The binder covers a largely helical, greasy surface on the nucleoid-associated protein CMJ40_04530 from a Phycisphaerae bacterium. Methionines and leucines line this surface, with charged side chains along its edge.

Target sequence: MMFDGLKNMAGMASMMKDLPKMQARLEQMKQELSSIRVEAETGGGAVRVIATGDMNVESVKIDPAMMASLVNADSPDDHRMAEELVAGAVRAAMERAREAAKTHLSNAASEMGLPIPPGGLLGP

The starting design, a 79-residue minibinder, is our first parent: DDDDDDDNAELIKAAIKIVKELYELYEKYGPDSLKGLLYGLIEAFIRFVLEQIEKNGPTPELRAALRILLRYYLKVKNN

The predicted pose of the binder on its target:
Amino acid sequence: MMFDGLKNMAGMASMMKDLPKMQARLEQMKQELSSIRVEAETGGGAVRVIATGDMNVESVKIDPAMMASLVNADSPDDHRMAEELVAGAVRAAMERAREAAKTHLSNAASEMGLPIPPGGLLGP
Amino acid sequence: DDDDDDDNAELIKAAIKIVKELYELYEKYGPDSLKGLLYGLIEAFIRFVLEQIEKNGPTPELRAALRILLRYYLKVKNN
């Protein structure tokens, strides 16, 4: 009991001394997410969206010639189609950003030198 | 030994902050590797707090820390 407690306490003391380093790596991981960029487009390129790994939309680019060929501004149905193209591109870009961030976080957890659970082995 | 108590209080605060921030990432992005990391860290931090309670008695600060860590443990388990 006491020997096991001392052994566990010594291991915990060593781990706790690494907390500032762990905090710094966590901050870096969050910054790395904002540097991940992904792109999606709709309407054959009429709308292009860039999103970042921290789930922000960085830019939306609308090709004016392609959009004008698809949408009559006086048509309510064409107006709705343009809105759907934008929403679709944003949705696709955000999905890609989430997946890229998820992959990045999985790799970063491995680099922190902590156990990587196989399919949630420690989770159940 | 008085220095040990102050150091441990600051370590516990840092540990809780790490758990909170990792849980926010797990909640937002969901990778199983973060779930496993959270479980391992929370369990280790709970053990540390329990050892401090055994050594120093259950101060209000140690009880609060244990309660917070157990709450996050259950959040990860139920997620």

All structures and binding effects here are computed and would need experiments to confirm them. Substitutions are always in the binder, and the residues they touch belong to the target.

How do leucine 41 to alanine and lysine 77 to tyrosine alter the predicted interaction? Leu41, in the binder's second helix, packs against target Met22 and Leu114, while Lys77, in the third, grazes Gly123.

Result: It is greatly diminished. Ala41 only brushes Leu114, and Tyr77 finds no lasting partner. Shrinking the leucine probably leaves a hydrophobic gap, though neither substitution is tested alone.

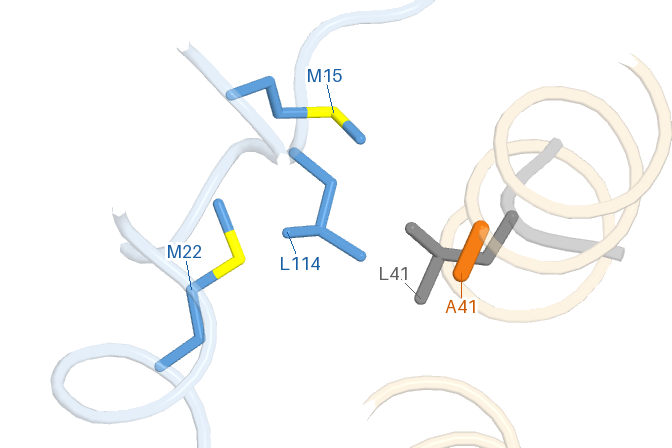
Leucine 41 to alanine near target Met15, Met22 and Leu114, with old side chains gray, new ones orange and target residues blue. These views use one predicted model apiece and draw its polar contacts as dashes; the text goes by what most predictions agree on, which may be fewer bonds.

Would a variant with tyrosine 29 to arginine and glycine 30 to alanine beat the parent? Tyr29, in the first helix, nestles among target Leu33, Met55, Arg98, Ala101 and Leu105 and hydrogen-bonds to the Gly53 backbone. Gly30, in the following loop, skims Lys102.

Result: Probably not; it is predicted to fall far short, with no reliable binding position. Arginine likely suits this mostly nonpolar pocket poorly, especially beside target Arg98.

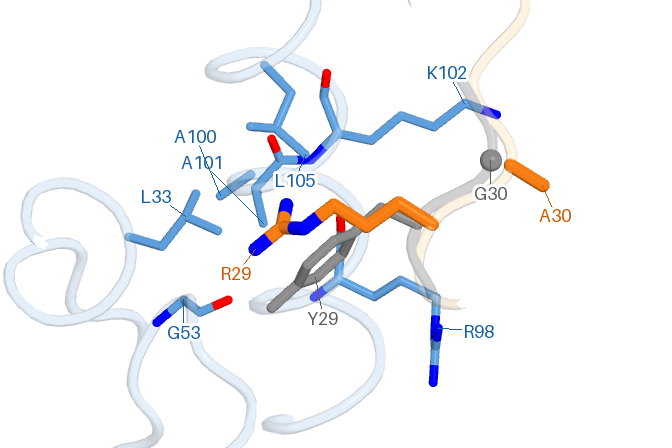
Tyrosine 29 to arginine and glycine 30 to alanine, overlaid on the parent's pose near target Leu33, Arg98 and Lys102.

Imagine changing tyrosine 39 to isoleucine and glutamate 51 to tryptophan: how would affinity compare? Both sit in the second helix, Tyr39 resting on target Leu122 and Glu51 just reaching Met9.

Result: Predicted affinity is lower. Ile39 makes no stable contact, while Trp51 packs on Met9. With one contact traded for another, the cause is unclear.

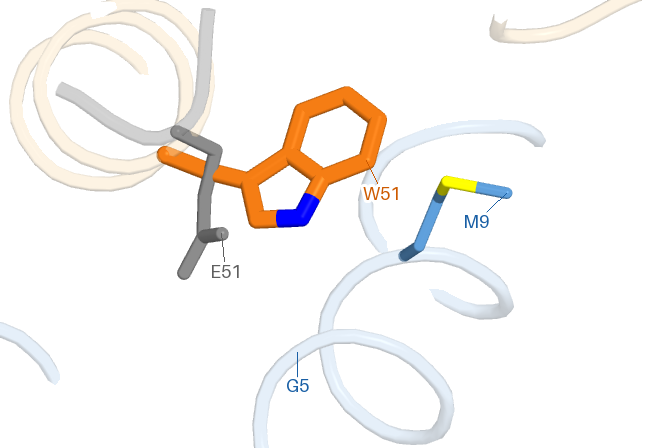
Glutamate 51 to tryptophan beside target Gly5 and Met9.

Do leucine 25 to glutamine and alanine 44 to valine strengthen binding? Leu25, in the first helix, lies against target Lys30 and Leu105, and Ala44, in the second, against Met15.

Result: No, predicted binding is much weaker, and the placement becomes uncertain. The likelier culprit is glutamine, which brings a polar amide into hydrophobic packing.

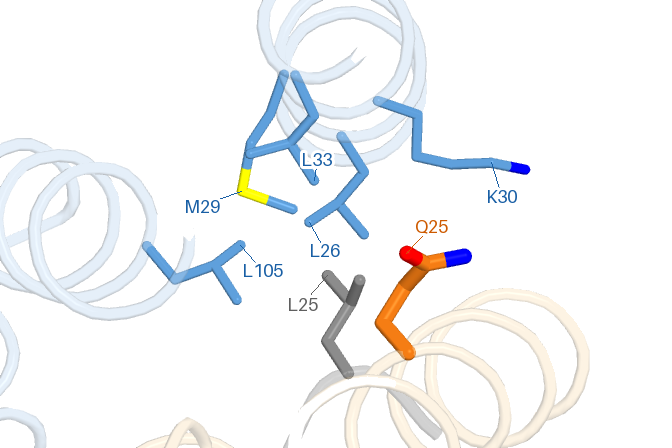
Leucine 25 to glutamine among target Leu26, Lys30, Leu33 and Leu105.

Is a variant with glycine 30, lysine 35 and glycine 36 each changed to tyrosine expected to bind better or worse? The glycines lightly touch target Lys102 and Leu122, respectively, and Lys35 has no regular partner.

Result: Worse; predicted binding drops. Tyr30 still only skims Lys102, the other rings make no steady contact, and binder Ser33 loses its hydrogen bond to target Ser106. The bulk may disturb the turn into the second helix.

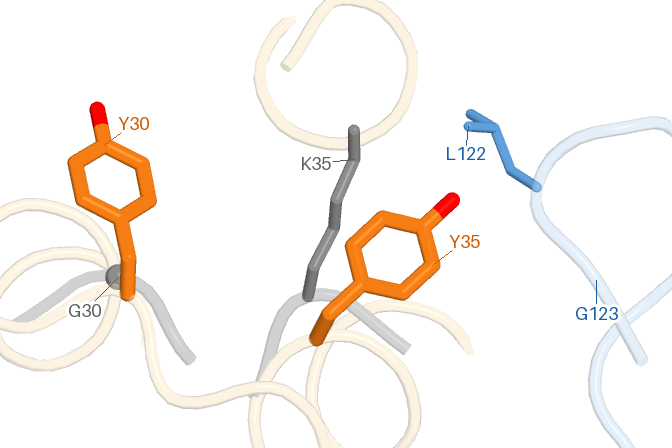
Glycine 30 and lysine 35 to tyrosine, shown with target Leu122 and Gly123.

Do isoleucine 12 to serine and leucine 22 to glutamate make a better binder? In the first helix, Ile12 brushes target Met16 and Leu22 packs on Leu26.

Result: No, a far worse one by prediction, without a dependable pose. Burying a carboxylate against leucine is probably costly, and serine may also loosen the binder's fold.

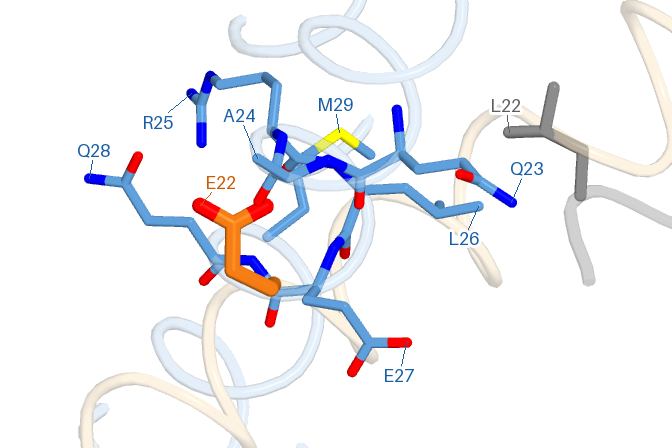
Leucine 22 to glutamate, superimposed on the parent's pose near target Leu26 and Glu27.

What do tyrosine 29 to leucine, phenylalanine 48 to valine and lysine 77 to glutamine do to the interaction? Tyr29 fills its pocket beside target Met55, Phe48 in the second helix leans on Met16, and Lys77 grazes Gly123.

Result: The modelled interaction is sharply diminished, and no convincing arrangement emerges. Leucine is greasy but cannot hydrogen-bond to Gly53 through its side chain, and valine has less reach than phenylalanine. Either could matter.

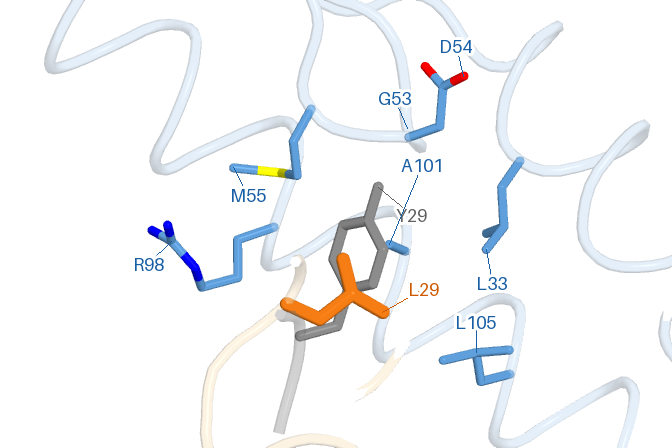
Tyrosine 29 to leucine among target Leu33, Gly53, Met55 and Leu105.

If built, would a variant with isoleucine 18 to valine, glutamate 21 to lysine and leucine 37 to phenylalanine outdo the parent? In the first helix, Ile18 contacts target Leu19, Met22 and Gln23, while Glu21 lies on Leu26, near Glu27, and salt-bridges to Lys30. Leu37, in the second, meets Met112 and Leu114.

Result: Probably not; it is computed to trail badly, and its position is unresolved. Binder Lys21 may repel target Lys30, and valine may underfill its site, but the effects cannot be separated.

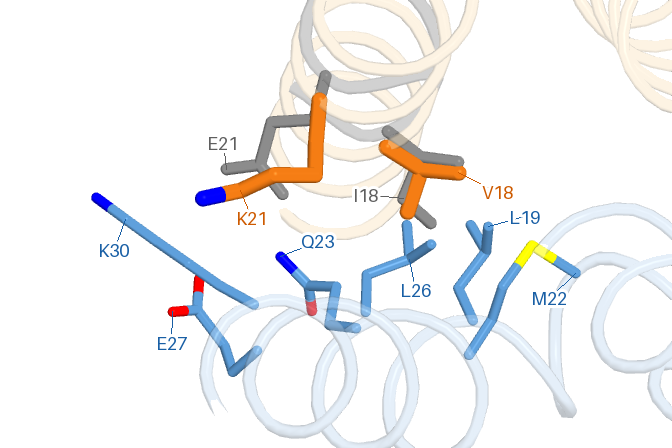
Isoleucine 18 to valine and glutamate 21 to lysine near target Leu19, Met22, Glu27 and Lys30.

Suppose we change isoleucine 18 to phenylalanine and lysine 35 to asparagine: where would affinity stand? Ile18 sits against target Leu19, Met22 and Gln23, and Lys35 has no consistent contact.

Result: It is predicted to be lower. Phe18 keeps those partners and adds Leu26, while Asn35 stays unengaged. Other contacts form, but binder Leu11 leaves Leu19, Pro31 leaves Lys102, and the Glu21 salt bridge breaks. The ring may shift the whole helix.

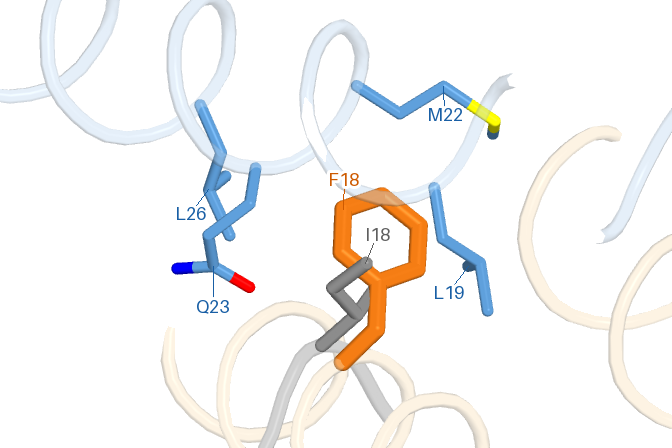
Isoleucine 18 to phenylalanine against target Leu19, Met22, Gln23 and Leu26.

Is binding strengthened by leucine 25 to valine, tyrosine 29 to histidine and leucine 34 to valine? All three touch target Leu105, Leu34 only faintly. Leu25 also meets Lys30, and Tyr29 bonds to Gly53.

Result: No, computed binding weakens greatly, with no trustworthy docking. Each replacement is smaller, so together they probably hollow out the packing around Leu105.

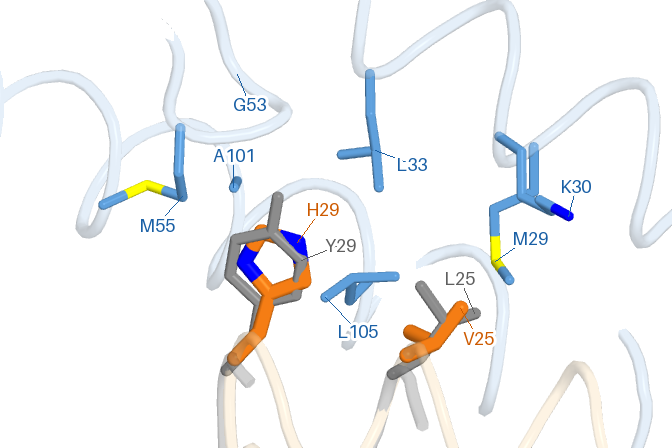
Tyrosine 29 to histidine and leucine 25 to valine near target Lys30, Met55 and Leu105.

Before ordering leucine 11 to tryptophan, alanine 44 to phenylalanine and glutamate 51 to valine together, should we expect better or worse binding? Leu11, in the first helix, packs on target Met16 and Leu19, Ala44 packs on Met15, and Glu51 grazes Met9.

Result: Neither; the prediction is about the same, so the parent stays. Trp11 keeps only Met16, Phe44 spans Met12, Met15 and Met16, and Val51 packs on Met9. Flexible methionines may accommodate the bulk, with gains offsetting losses.

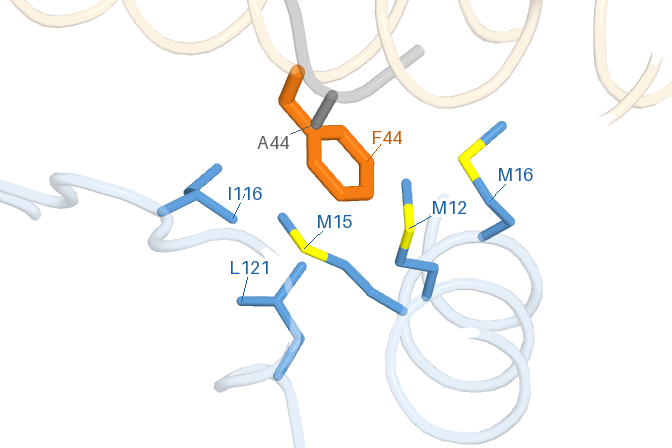
Alanine 44 to phenylalanine beside target Met12, Met15 and Met16.

Do leucine 22 to arginine and lysine 35 to asparagine improve the binder? Leu22 rests on target Leu26, and Lys35 holds nothing steadily.

Result: No, it is predicted to be much worse and cannot be placed with confidence. Variants with either charge at position 22 fare badly, suggesting that Leu26 needs a nonpolar neighbor.

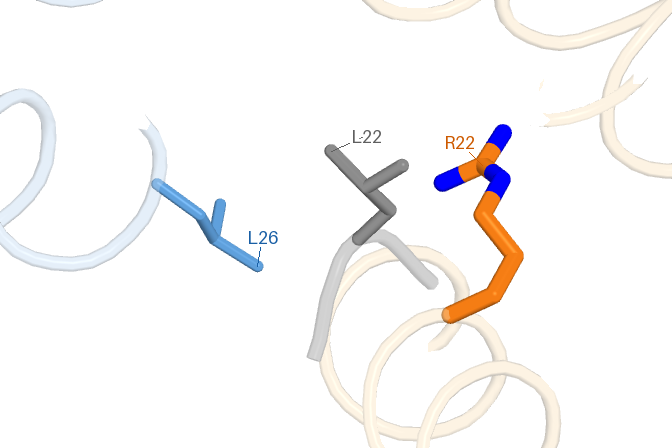
Leucine 22 to arginine, laid over the parent's pose beside target Leu26.

How does the interaction respond to glutamate 21 to serine and tyrosine 39 to phenylalanine? Glu21 touches target Leu26 and pairs with Lys30 near the like-charged Glu27, while Tyr39 contacts Leu122.

Result: It is essentially unaltered in the prediction, and the parent stands. Ser21 keeps Leu26 and hydrogen-bonds to Lys30. Phe39 lets go of Leu122, while binder Tyr73 and Lys77 bond to the target's tail. Neither the salt bridge nor the Leu122 contact appears essential.

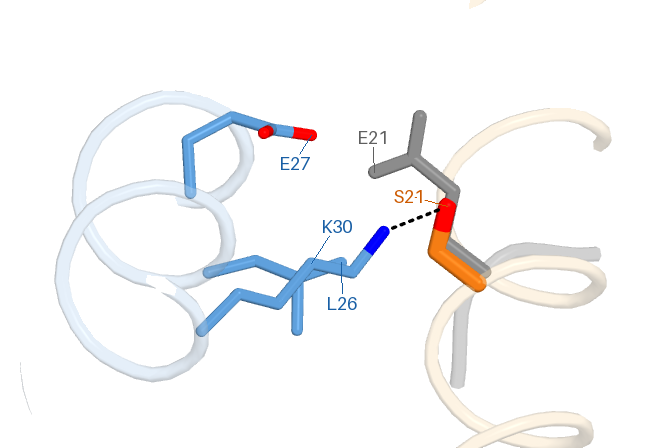
Glutamate 21 to serine near target Leu26, Glu27 and Lys30.

Would serine 33 to glutamate with glutamate 51 to methionine beat the parent? Ser33, early in the second helix, hydrogen-bonds to target Ser106, and Glu51 barely reaches Met9.

Result: Most likely, yes; predicted binding improves, and this variant becomes the parent. Glu33 keeps the hydrogen bond and also packs on Ser106, while Met51 meets Met9 and Met12, although binder Ile18 slips off Met22. Both substitutions plausibly help, one through longer reach and the other by matching a greasy patch.

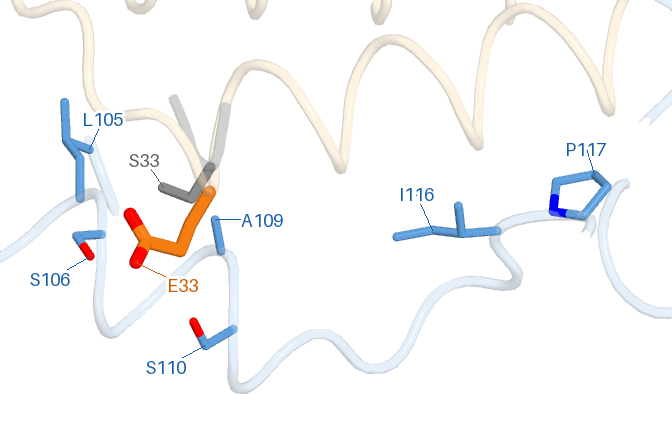
Serine 33 to glutamate near target Leu105, Ser106 and Ala109.

Picture the new parent with alanine 14 to leucine, leucine 37 to phenylalanine and leucine 70 to glutamine: how would affinity compare? Ala14, in the first helix, skims target Leu19. Leu37 contacts Ala109, Met112 and Leu114, and Leu70, in the third helix, has no stable partner.

Result: Predicted affinity is higher, and all three substitutions carry forward. Leu14 covers Leu19, Pro20 and Gln23, Phe37 lies on Phe3 and Met112, and Gln70 stays unengaged. Binder Ile18 regains Met22, while Leu41 loses Leu114. Fuller hydrophobic packing is the likely reason. Phe37 also appears in an earlier, far weaker variant, so its companions or the different parent presumably matter.

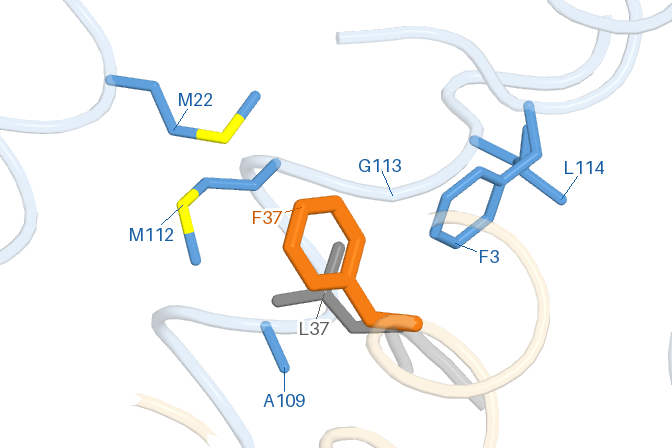
Leucine 37 to phenylalanine among target Phe3, Ala109, Met112 and Leu114.

Do alanine 15 to glycine and alanine 44 to isoleucine strengthen binding? Ala15, in the first helix, brushes target Met16 and Leu19, and Ala44 now packs on Leu6 and Met15.

Result: No, predicted binding stays about level, and neither is kept. Gly15 brushes only Leu19, while Ile44 keeps both partners and adds Leu121. Glycine's poor helix-forming tendency may cancel the extra packing.

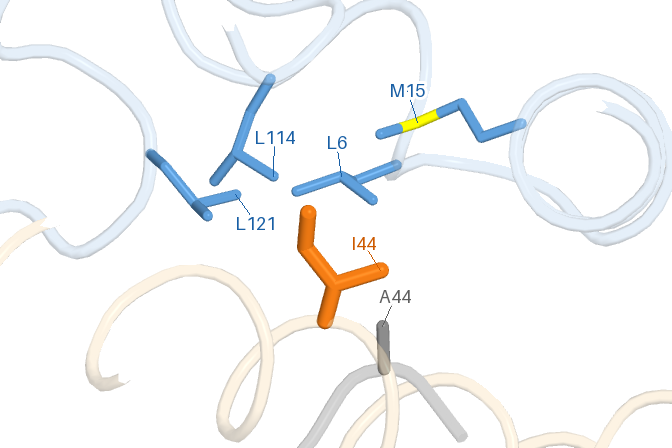
Alanine 44 to isoleucine near target Leu6, Met15 and Leu121.

The best design overall carries Leu14, Glu33, Phe37, Met51 and Gln70, and is predicted to bind better than the start, with a confidently modelled interface: DDDDDDDNAELIKLAIKIVKELYELYEKYGPDELKGFLYGLIEAFIRFVLMQIEKNGPTPELRAALRILQRYYLKVKNN

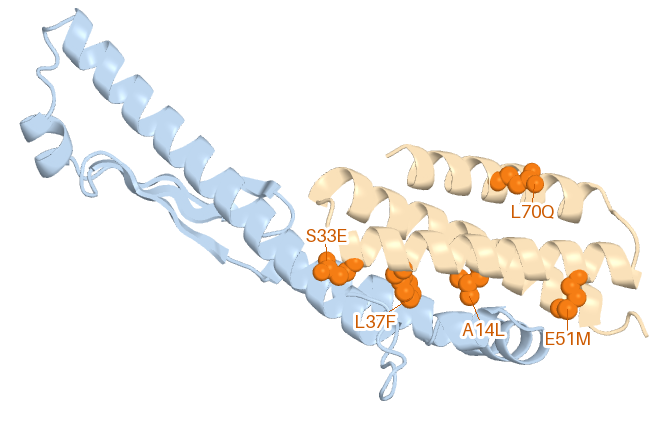
The final complex, with the target pale blue, the binder pale orange and side chains that differ from the start as orange spheres.

So what does this target want? The predictions favor a continuous hydrophobic face across the binder's first two helices, though every inference comes from combined substitutions. Binder Tyr29 supplies a ring for the pocket by target Met55 and Leu105, and a hydroxyl for Gly53. Binder Ile18, Leu22 and Leu25 offer aliphatic packing along the target helix from Leu19 to Lys30, and Leu14 extends it. Binder Phe37, Leu41, Phe45, Phe48 and Met51 give large nonpolar side chains to target Phe3 and the methionines.

At the rim, the predictions favor binder side chains that can hydrogen-bond, at 21 toward target Lys30 and at 33 toward Ser106. Position 44 accepts extra bulk without clear benefit. They disfavor charge at 22, replacing Tyr29, smaller or polar residues at 25, shrinking Leu41, resizing Ile18, and crowding the turn between the helices with aromatic rings.